Designing a minibinder against a restriction endonuclease

The binder covers a largely helical surface near the N-terminus of its target, a restriction endonuclease from Gammaproteobacteria. Exposed phenylalanines and aliphatic side chains lie there among charged residues, with polar loops alongside. The binder has 66 residues and lays two helices across this surface. All structures and changes in binding described here come from a computer's assessment of predicted complexes, not from measurement.

Target sequence: MLSLEKFSIEQLEGLEDSVPEIAGFPSRFMAGKHGYETWIARLYQDVDNIIKNRIYPSASYRQNDPEDRYNVDIAGFLSQIGYQASHDKWINGHPDIYVESSRGFKWIAESKLHSDYGTLLSGFKQLCERYSSGFVGQNHGAILIITKNISIKSLMDTWKERLSNDEDYKKKKVIVDNCQMDELCFISKHEHTVTGESFTVRHLPISILCKPTDKSALARKK

Starting binder: RDEEERMELLKQLANMAQRFAQEIAEARKRNGDDDDDDDEEDEYEFLKRLAQILEKAIKRIERERR

A model of the two together, with the target as the first chain:
């Protein structure tokens, strides 16, 4: 064991394997200290873990949940692990999920129970157009696409195509890229009209399909 | 027992986190309330939260023994 007479938060990060009770808290703090992009990357790891460990195992209980149940749950789980996360807080509008840090970093998300791509596009526009400032440290957001579709890949490929071809966002020079963290996710970037800064959105499917098609259908399809 | 050694480690970490948070608060007092050092405020809040997490874990383990 390291001596506890002299410690720093970096040393606490090194103890996470030995002291599971603190696991994640020092490393989340250090991610924020390393800058906005590192903080966002860690936040997405934590969001993905919440989806994997809290949402997927409870899919059979969520078949009739409204969108707001997901917003409340995800914000609550993020708060429980140390994020300043809230649901329905006023931030130039009312995003479904809002996370901030004491360093001034901000991230917002909108969730949609997927029904049609027009409604999904409207949610995307609502998310992006509430960031008229476009300041560095506040220029990332997410769309959480809650679905029972058997083919998540087909849903995400169609959504990607629809977004890429939207006339309003073509004018904003929207581009789409692969998401390095997950092959079923994608990243979009576009110009913010007020600041000219790039606004980056991660698009994540959240499957609540609970059919027992040899249980392999509950896994993400390729 | 390994559980008793683990409990002692948790208590030591909680005590150290609390002491360092207090040292930061006392240092801020000497330098004035208007200090703009965001790193000190971030460390203070982190250490307080860490102490609370550890105290919660200690209480949970003590309840399980009784």
């Amino acid at each position: 064991m390291l001596s506890l007479e002299k410690f720093s938060i970096e040393q606490l990060e090194g103890l996470e394997d030995s002291v599971p009770e603190i696991a994640g808290f020092p490393s989340r703090f250090m991610a924020g200290k390393h800058g906005y992009e590192t903080w966002i990357a860690r936040l997405y790891q934590d969001v993905d873990n919440i989806i994997k460990n809290r949402i997927y195992p409870s899919a059979s209980y969520r078949q009739n949940d409204p969108e707001d149940r997901y917003n409340v749950d995800i914000a609550g789980f993020l708060s429980q692990i140390g994020y300043q996360a809230s649901h329905d807080k006023w931030i130039n509008g009312h995003p479904d999920i809002y996370v901030e840090s004491s360093r001034g970093f901000k991230w917002i998300a909108e969730s949609k129970l997927h029904s049609d791509y027009g409604t999904l596009l409207s949610g995307f526009k609502q998310l992006c157009e509430r960031y008229s400032s476009g300041f560095v440290g506040q220029n990332h957001g997410a769309i959480l696409i809650i679905t029972k579709n058997i083919s998540i890949k087909s849903l995400m490929d169609t959504w990607k195509e629809r977004l890429s071809n939207d006339e309003d966002y073509k004018k904003k020079k929207v581009i789409v890229d692969n998401c390095q963290m997950d092959e079923l996710c994608f990243i979009s970037k576009h110009e913010h009209t007020v600041t000219g800064e790039s606004f980056t959105v991660r698009h994540l499917p959240i499957s609540i399909l609970c059919k027992p098609t040899d249980k392999s259908a509950l896994a993400r399809k390729k | 027992r390994d559980e008793e050694e683990r409990m002692e480690l948790l208590k030591q970490l909680a005590n150290m986190a609390q002491r360092f948070a207090q040292e930061i608060a006392e240092a801020r007092k000497r330098n004035g309330d208007d200090d703009d050092d965001d790193d000190e405020e971030d460390e203070y809040e982190f250490l307080k939260r860490l102490a609370q997490i550890l105290e919660k874990a200690i209480k949970r383990i003590e309840r399980e023994r009784r």

At the start, the binder's first helix sets M16 and F20 against target F7, and R6 forms a salt bridge with target E21. In the second helix, F46 rests on target I9, F25, P26 and F29, while D39 and D42 pair with target R103. Each step makes replacements in the reference, the best binder so far, and is compared with it.

Step 1. With D42F, R49S and I53H, the binder is predicted to bind more tightly. D42 gives up its salt bridge with target R103, but the new ring lies against target F29, G32, K33 and R103, and its backbone hydrogen-bonds to target S102. The long stems of lysine and arginine can make good partners for an aromatic ring. H53 keeps the isoleucine's contact with target F25 and adds a hydrogen bond to the backbone of target E21. S49, like the arginine before it, only grazes the target. Either F42 or H53 could account for the gain, and all three replacements enter the reference.

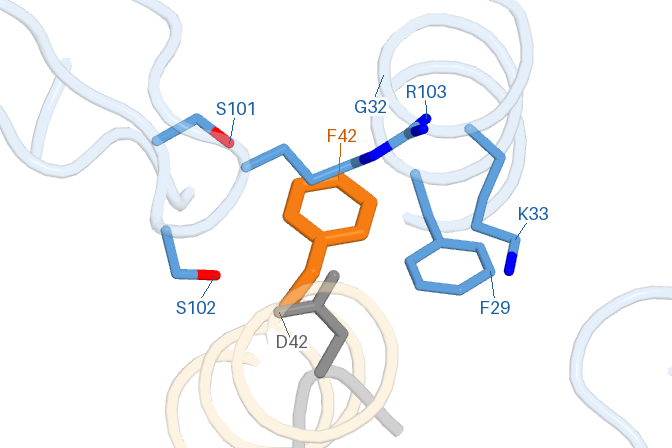
D42F beside target F29, G32, K33 and R103, with the old side chain in gray, the new one in orange and target residues in blue. Each close-up shows one of several predicted models, with close polar atoms joined by dashes; the text follows the consensus of the predictions, so the two can differ.

Step 2. L10F, F20K and F42W together make the binder far less likely to bind, by the model. No reliable placement emerges, so only the old contacts can guide an explanation. Binder L10 lies on target V19 and E21, and F42 against target F29 and its neighbours; larger rings may crowd either site. F20K also puts a charge near the nonpolar target residues L4 and F7. The reference is unchanged.

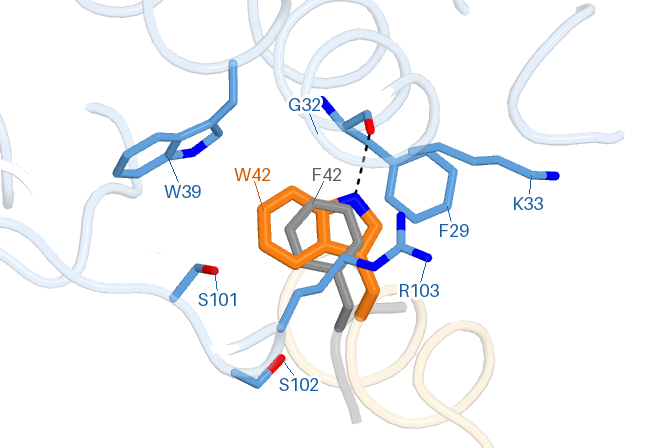
F42W with target F29, K33, W39 and R103.

Step 3. The combination M16Q, F42M and E43Q scores far below the reference and is dropped. The model cannot position this variant with confidence. Glutamine is more polar than the methionine that covers target L4 and F7, while methionine at binder position 42 lacks a flat face to offer target F29. E43Q removes a charge beside that same target ring. Any of these changes may contribute.

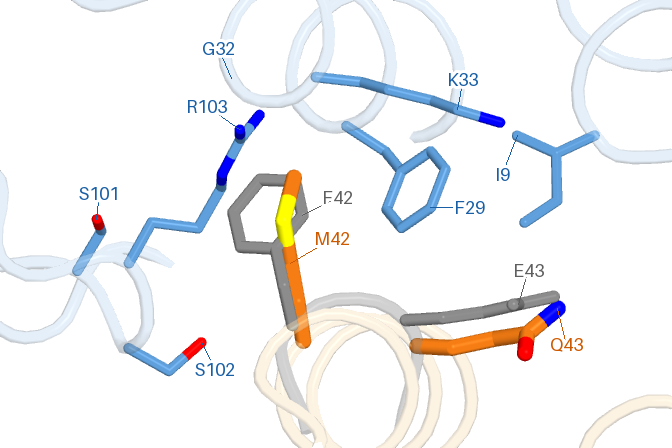
F42M and E43Q near target I9, F29, K33 and R103.

Step 4. R19S and L47W leave predicted binding about the same. In the first helix, serine loses the arginine's salt bridge with target E5. In the second, tryptophan reaches target L12, where leucine only brushed target I9. Binder F42 also gains contact with target M30 but loses its backbone hydrogen bond to target S102. Gains and losses may cancel, or each may matter little. Neither replacement is kept.

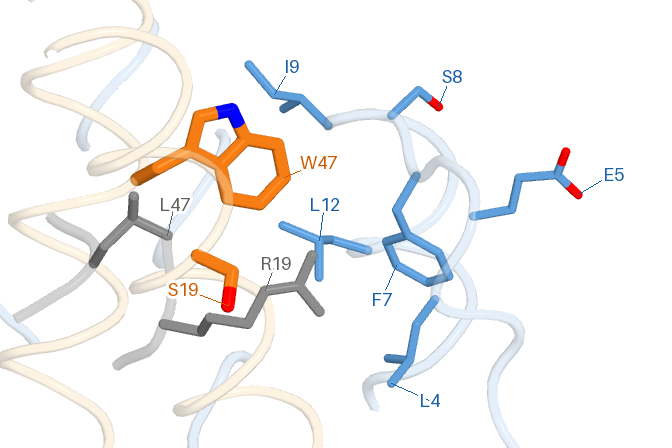
L47W and R19S with target E5, F7, I9 and L12.

Step 5. Predicted binding is stronger after M7L, L50F and K56R. Binder L50 already touches target I22 and F25; phenylalanine keeps these contacts and extends to target L12. Neither methionine nor leucine at position 7 engages the target steadily, and R56 only skims target Q80. Fuller coverage of the hydrophobic patch by F50 is the likeliest explanation, although it is not tested alone. This variant becomes the reference.

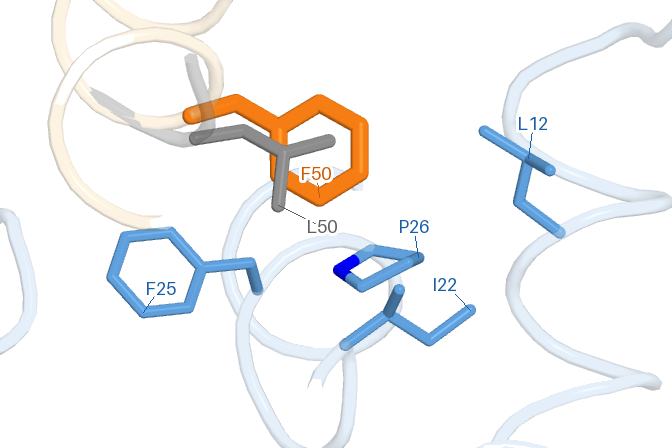
L50F among target L12, I22, F25 and P26.

Step 6. The pair L54V and R56D scores about level with the reference, which stays in place. Binder L54 makes only glancing contact with target E21 and I22, and valine still grazes I22. Aspartate at position 56 loses the arginine's faint contact with target Q80. That a smaller side chain and a reversed charge have so little joint effect suggests that both positions are peripheral.

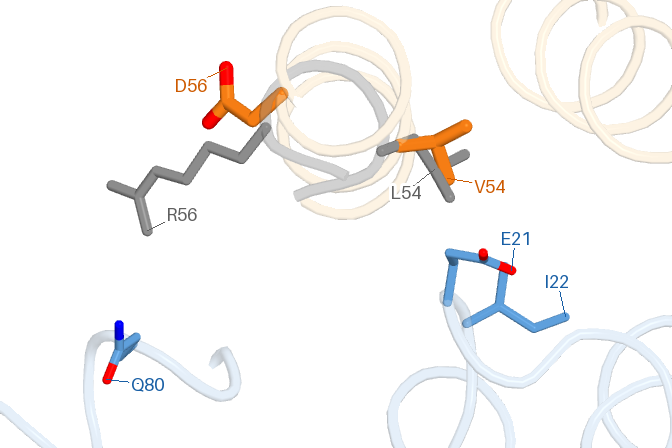
L54V and R56D near target E21, I22 and Q80.

Step 7. Carrying D39E, E43Q and S49D, the binder is predicted to bind more weakly, and the variant is set aside. It settles in a shifted position. Although glutamate preserves the charge of D39, it loses the salt bridge with target R103. Residue 43, now neutral, moves from target L2 to L4. Binder S49 hardly touches the target, whereas D49 presses on target F29, a poor partner for a carboxylate. The lost ion pair and the awkwardly placed charge are both plausible costs.

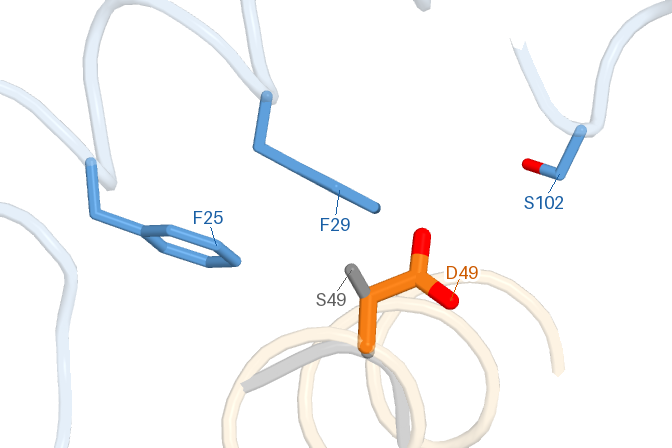
S49D with target F25, F29 and S102, the two designs superimposed.

Step 8. D38T, E45Y and H53I make predicted binding far weaker, with no dependable binding geometry. In the reference, D38 lies against target R103, E45 hydrogen-bonds to target Q84 and S102, and H53 to the backbone of target E21. The replacements remove two acids near the polar target loops and restore an isoleucine whose side chain cannot hydrogen-bond. Weakening both ends of the second helix's contact may be too much, and none is retained.

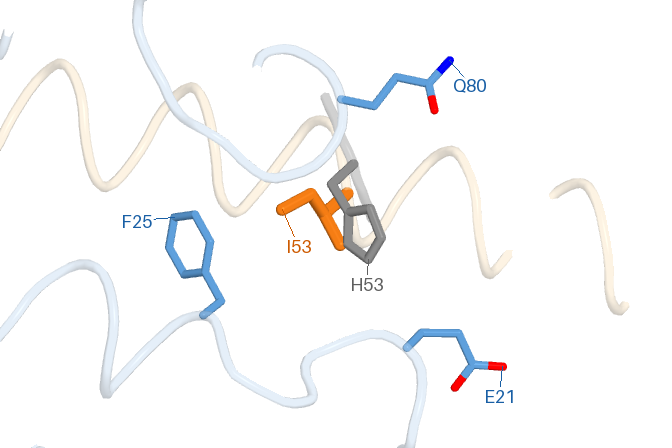
H53I beside target E21, F25 and Q80.

Step 9. With L10M and E43K, the design scores below the reference and is discarded. Methionine keeps the leucine's contact with target E21 and adds target V19. Lysine, however, finds no steady partner where E43 touched target L2. The binder shifts, and its D39 loses the salt bridge with target R103. A positive charge near target K33 and R103 may be unwelcome, though L10M could share responsibility.

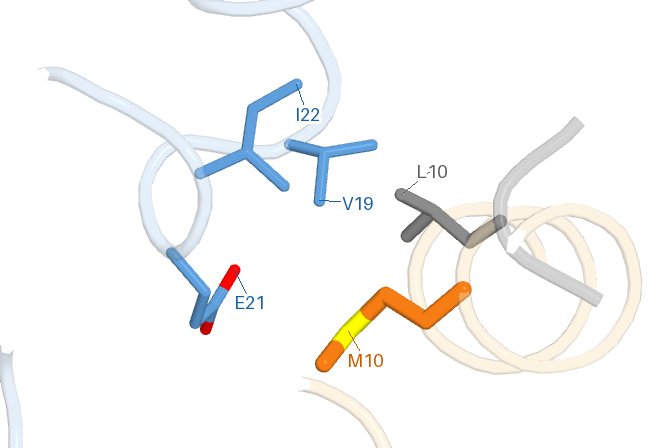
L10M with target V19, E21 and I22.

Step 10. By the model, R6E, F42H and H53N leave the binder much less likely to bind. Its position on the target becomes uncertain. R6E turns the salt-bridge partner of target E21 into a like charge, which should repel it. Histidine offers target F29 a smaller, more polar ring than F42 does, and asparagine lacks the ring that H53 rests on target F25. The reference stands.

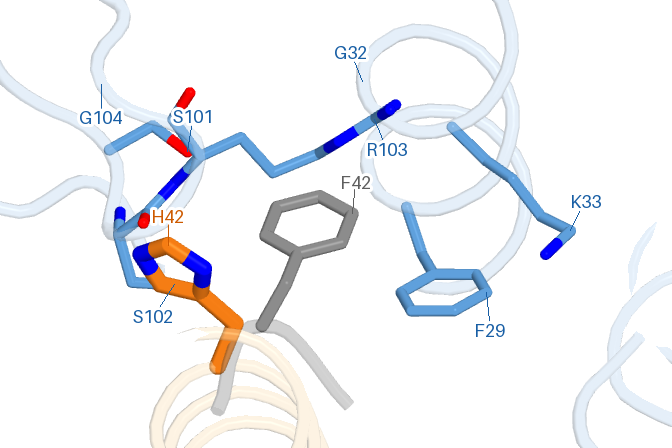
F42H near target F29, K33 and R103, the two designs superimposed.

Step 11. E43D, made alone, gives stronger predicted binding. Binder E43 touches target L2; the shorter aspartate keeps that contact, also meets target F29, and forms a salt bridge with target K33. The gain comes despite binder M16 losing contact with target K6, and binder F46 with target P26. Aspartate seems to hold the negative charge where the lysine can use it. This reading also fits the poorer variants containing glutamine or lysine here, though those carry other replacements. D43 joins the reference.

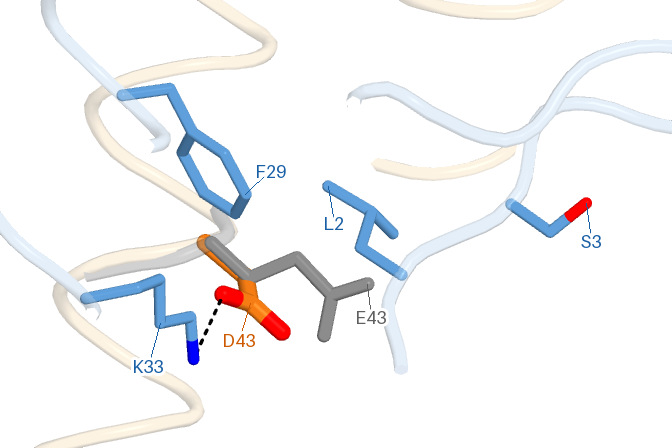
E43D with target L2, S3, F29 and K33.

Step 12. The variant with L10D, F20I and H53Y falls far below the reference in predicted binding and is not kept. It has no trustworthy placement. L10D puts an acid against the acidic target E21. Tyrosine is longer than H53 and may be unable to reproduce its hydrogen bond to that residue's backbone. F20I removes a ring from target S3, L4 and E5, at a cost that cannot be separated from the others.

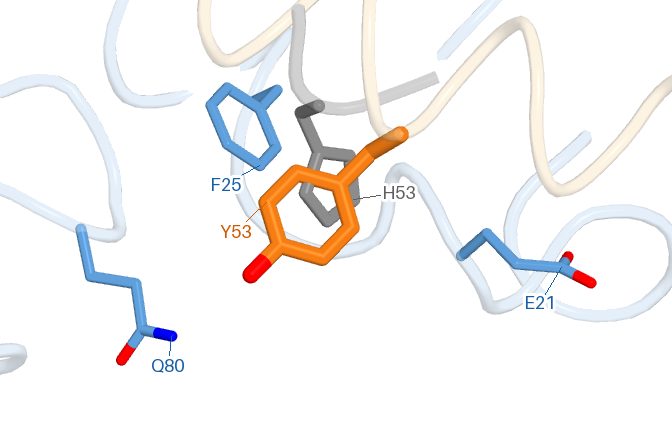
H53Y near target E21, F25 and Q80.

Step 13. M16F, F42H and F50Y yield a binder predicted to bind far more weakly. The model again fails to settle on a complex. A rigid ring replaces the flexible methionine on target L4 and E5, a polar ring faces target F29, and a hydroxyl is added to the side chain covering target L12, I22 and F25. Burying polar groups without partners is generally costly and may contribute here. The reference is retained.

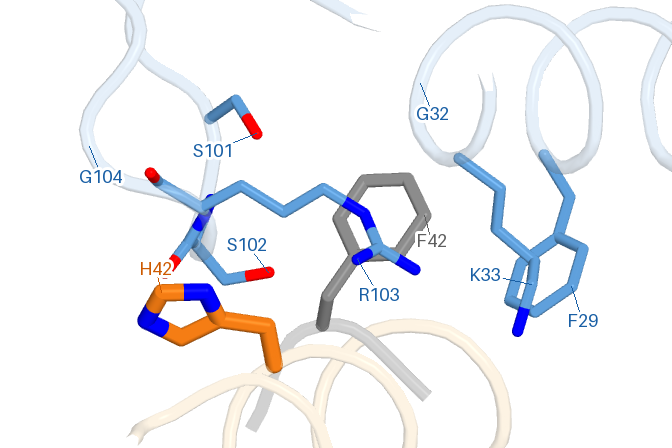
F42H with target F29, G32, K33 and R103.

Step 14. Predicted binding is much weaker with F42I, F46Y and F50V, and no convincing arrangement is found. These replacements alter the whole row of phenylalanines on the second helix. Isoleucine and valine offer less surface and suit helices less well, while tyrosine brings a hydroxyl to the nonpolar site that F46 occupies among target L2, I9, F25 and F29. The row appears to matter, but its members cannot be ranked. All three phenylalanines stay.

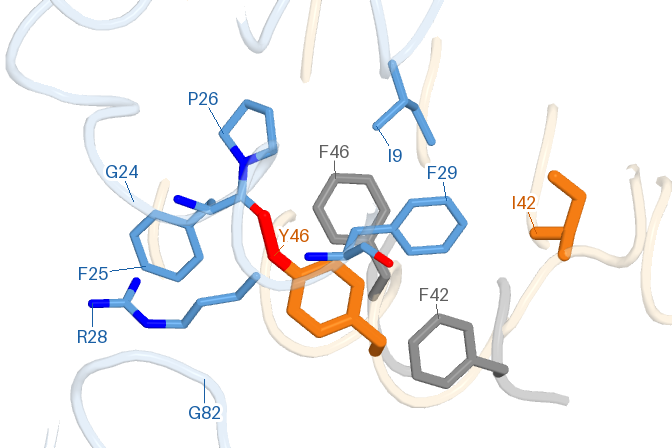
F46Y and F42I near target I9, F25, P26 and F29.

Step 15. F20T and E45D lift the design above the reference in predicted binding. Binder F20 spans target S3, L4 and E5, whereas threonine touches only L4. Aspartate preserves the glutamate's hydrogen bonds to target Q84 and S102. Meanwhile, binder L13 and M16 gain contact with target F7, and M16 with target K6. Removing the ring may let the first helix sit closer, or the shorter acid may hold its hydrogen bonds more firmly. Both replacements are carried forward.

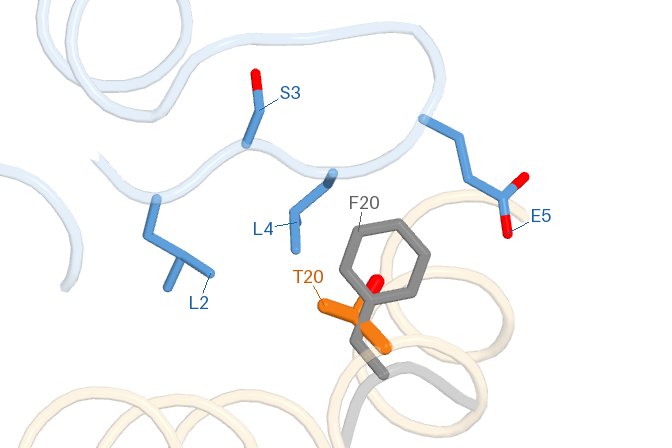
F20T beside target L2, S3, L4 and E5.

Step 16. With M16I, E23L and L47W, the binder is far less likely to bind, according to the model. It shifts on the target. Binder M16 runs along target L4, E5, K6 and F7, but the branched isoleucine touches L2 and F7 instead. Tryptophan leaves the leucine's partner, target L2, for F7, S8 and L12. Position 23 has no steady contact before or after. W47 is tolerated in step 4, so the loss may stem from M16I, or from crowding now that binder F50 also reaches target L12. The reference is unchanged.

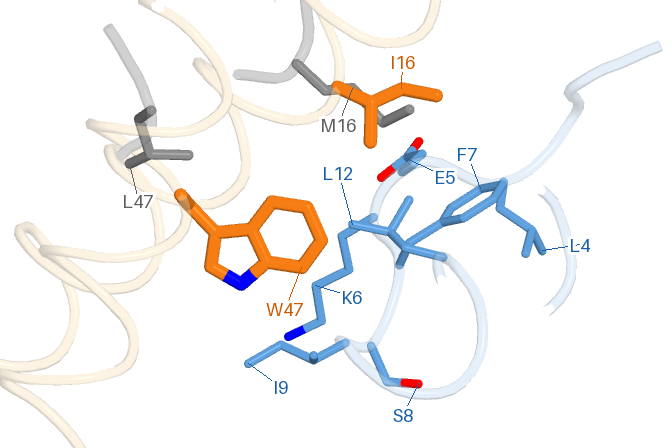
M16I and L47W with target L4, E5, K6, F7 and L12.

The best design overall is the one from step 15, which carries M7L, F20T, D42F, E43D, E45D, R49S, L50F, I53H and K56R. It is predicted to bind far more tightly than the starting binder, and its interface is modelled with confidence.

Final binder: RDEEERLELLKQLANMAQRTAQEIAEARKRNGDDDDDDDEEFDYDFLKSFAQHLERAIKRIERERR

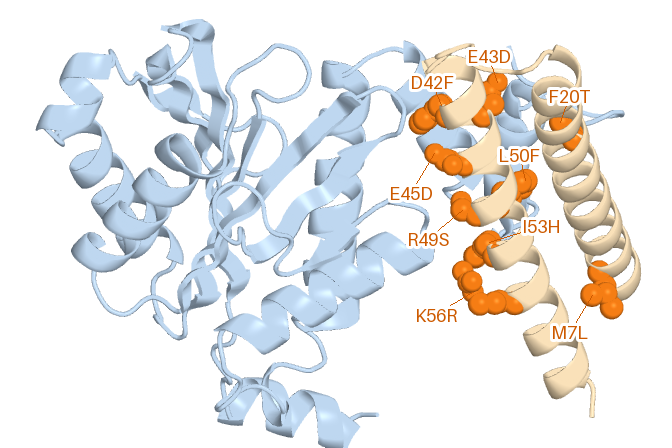
The whole final complex, with the target in pale blue, the binder in pale orange and side chains that differ from the start as orange spheres.

On this target, the predictions favor phenylalanines at binder positions 42, 46 and 50, covering the surface from target F29 through F25 to L12 and I22. Aspartates at 39 and 43 pair with target K33 and R103, and one at 45 hydrogen-bonds to target Q84 and S102. Histidine at 53 combines packing on target F25 with a hydrogen bond to the backbone of target E21. On the first helix, the favored set is arginines at 6 and 19 opposite target E21 and E5, leucines at 9, 10 and 13, a flexible methionine at 16 along target L4 to F7, and a small threonine at 20. Binder positions 54 and 56 appear tolerant.

The predictions argue against smaller, bulkier or more polar substitutes in the phenylalanine row, loss of H53, acids facing target E21 or F29, and loss of the negative charge at binder position 43. These cautions rest on combined replacements. Only the preference for aspartate over glutamate at 43 comes from a replacement made alone.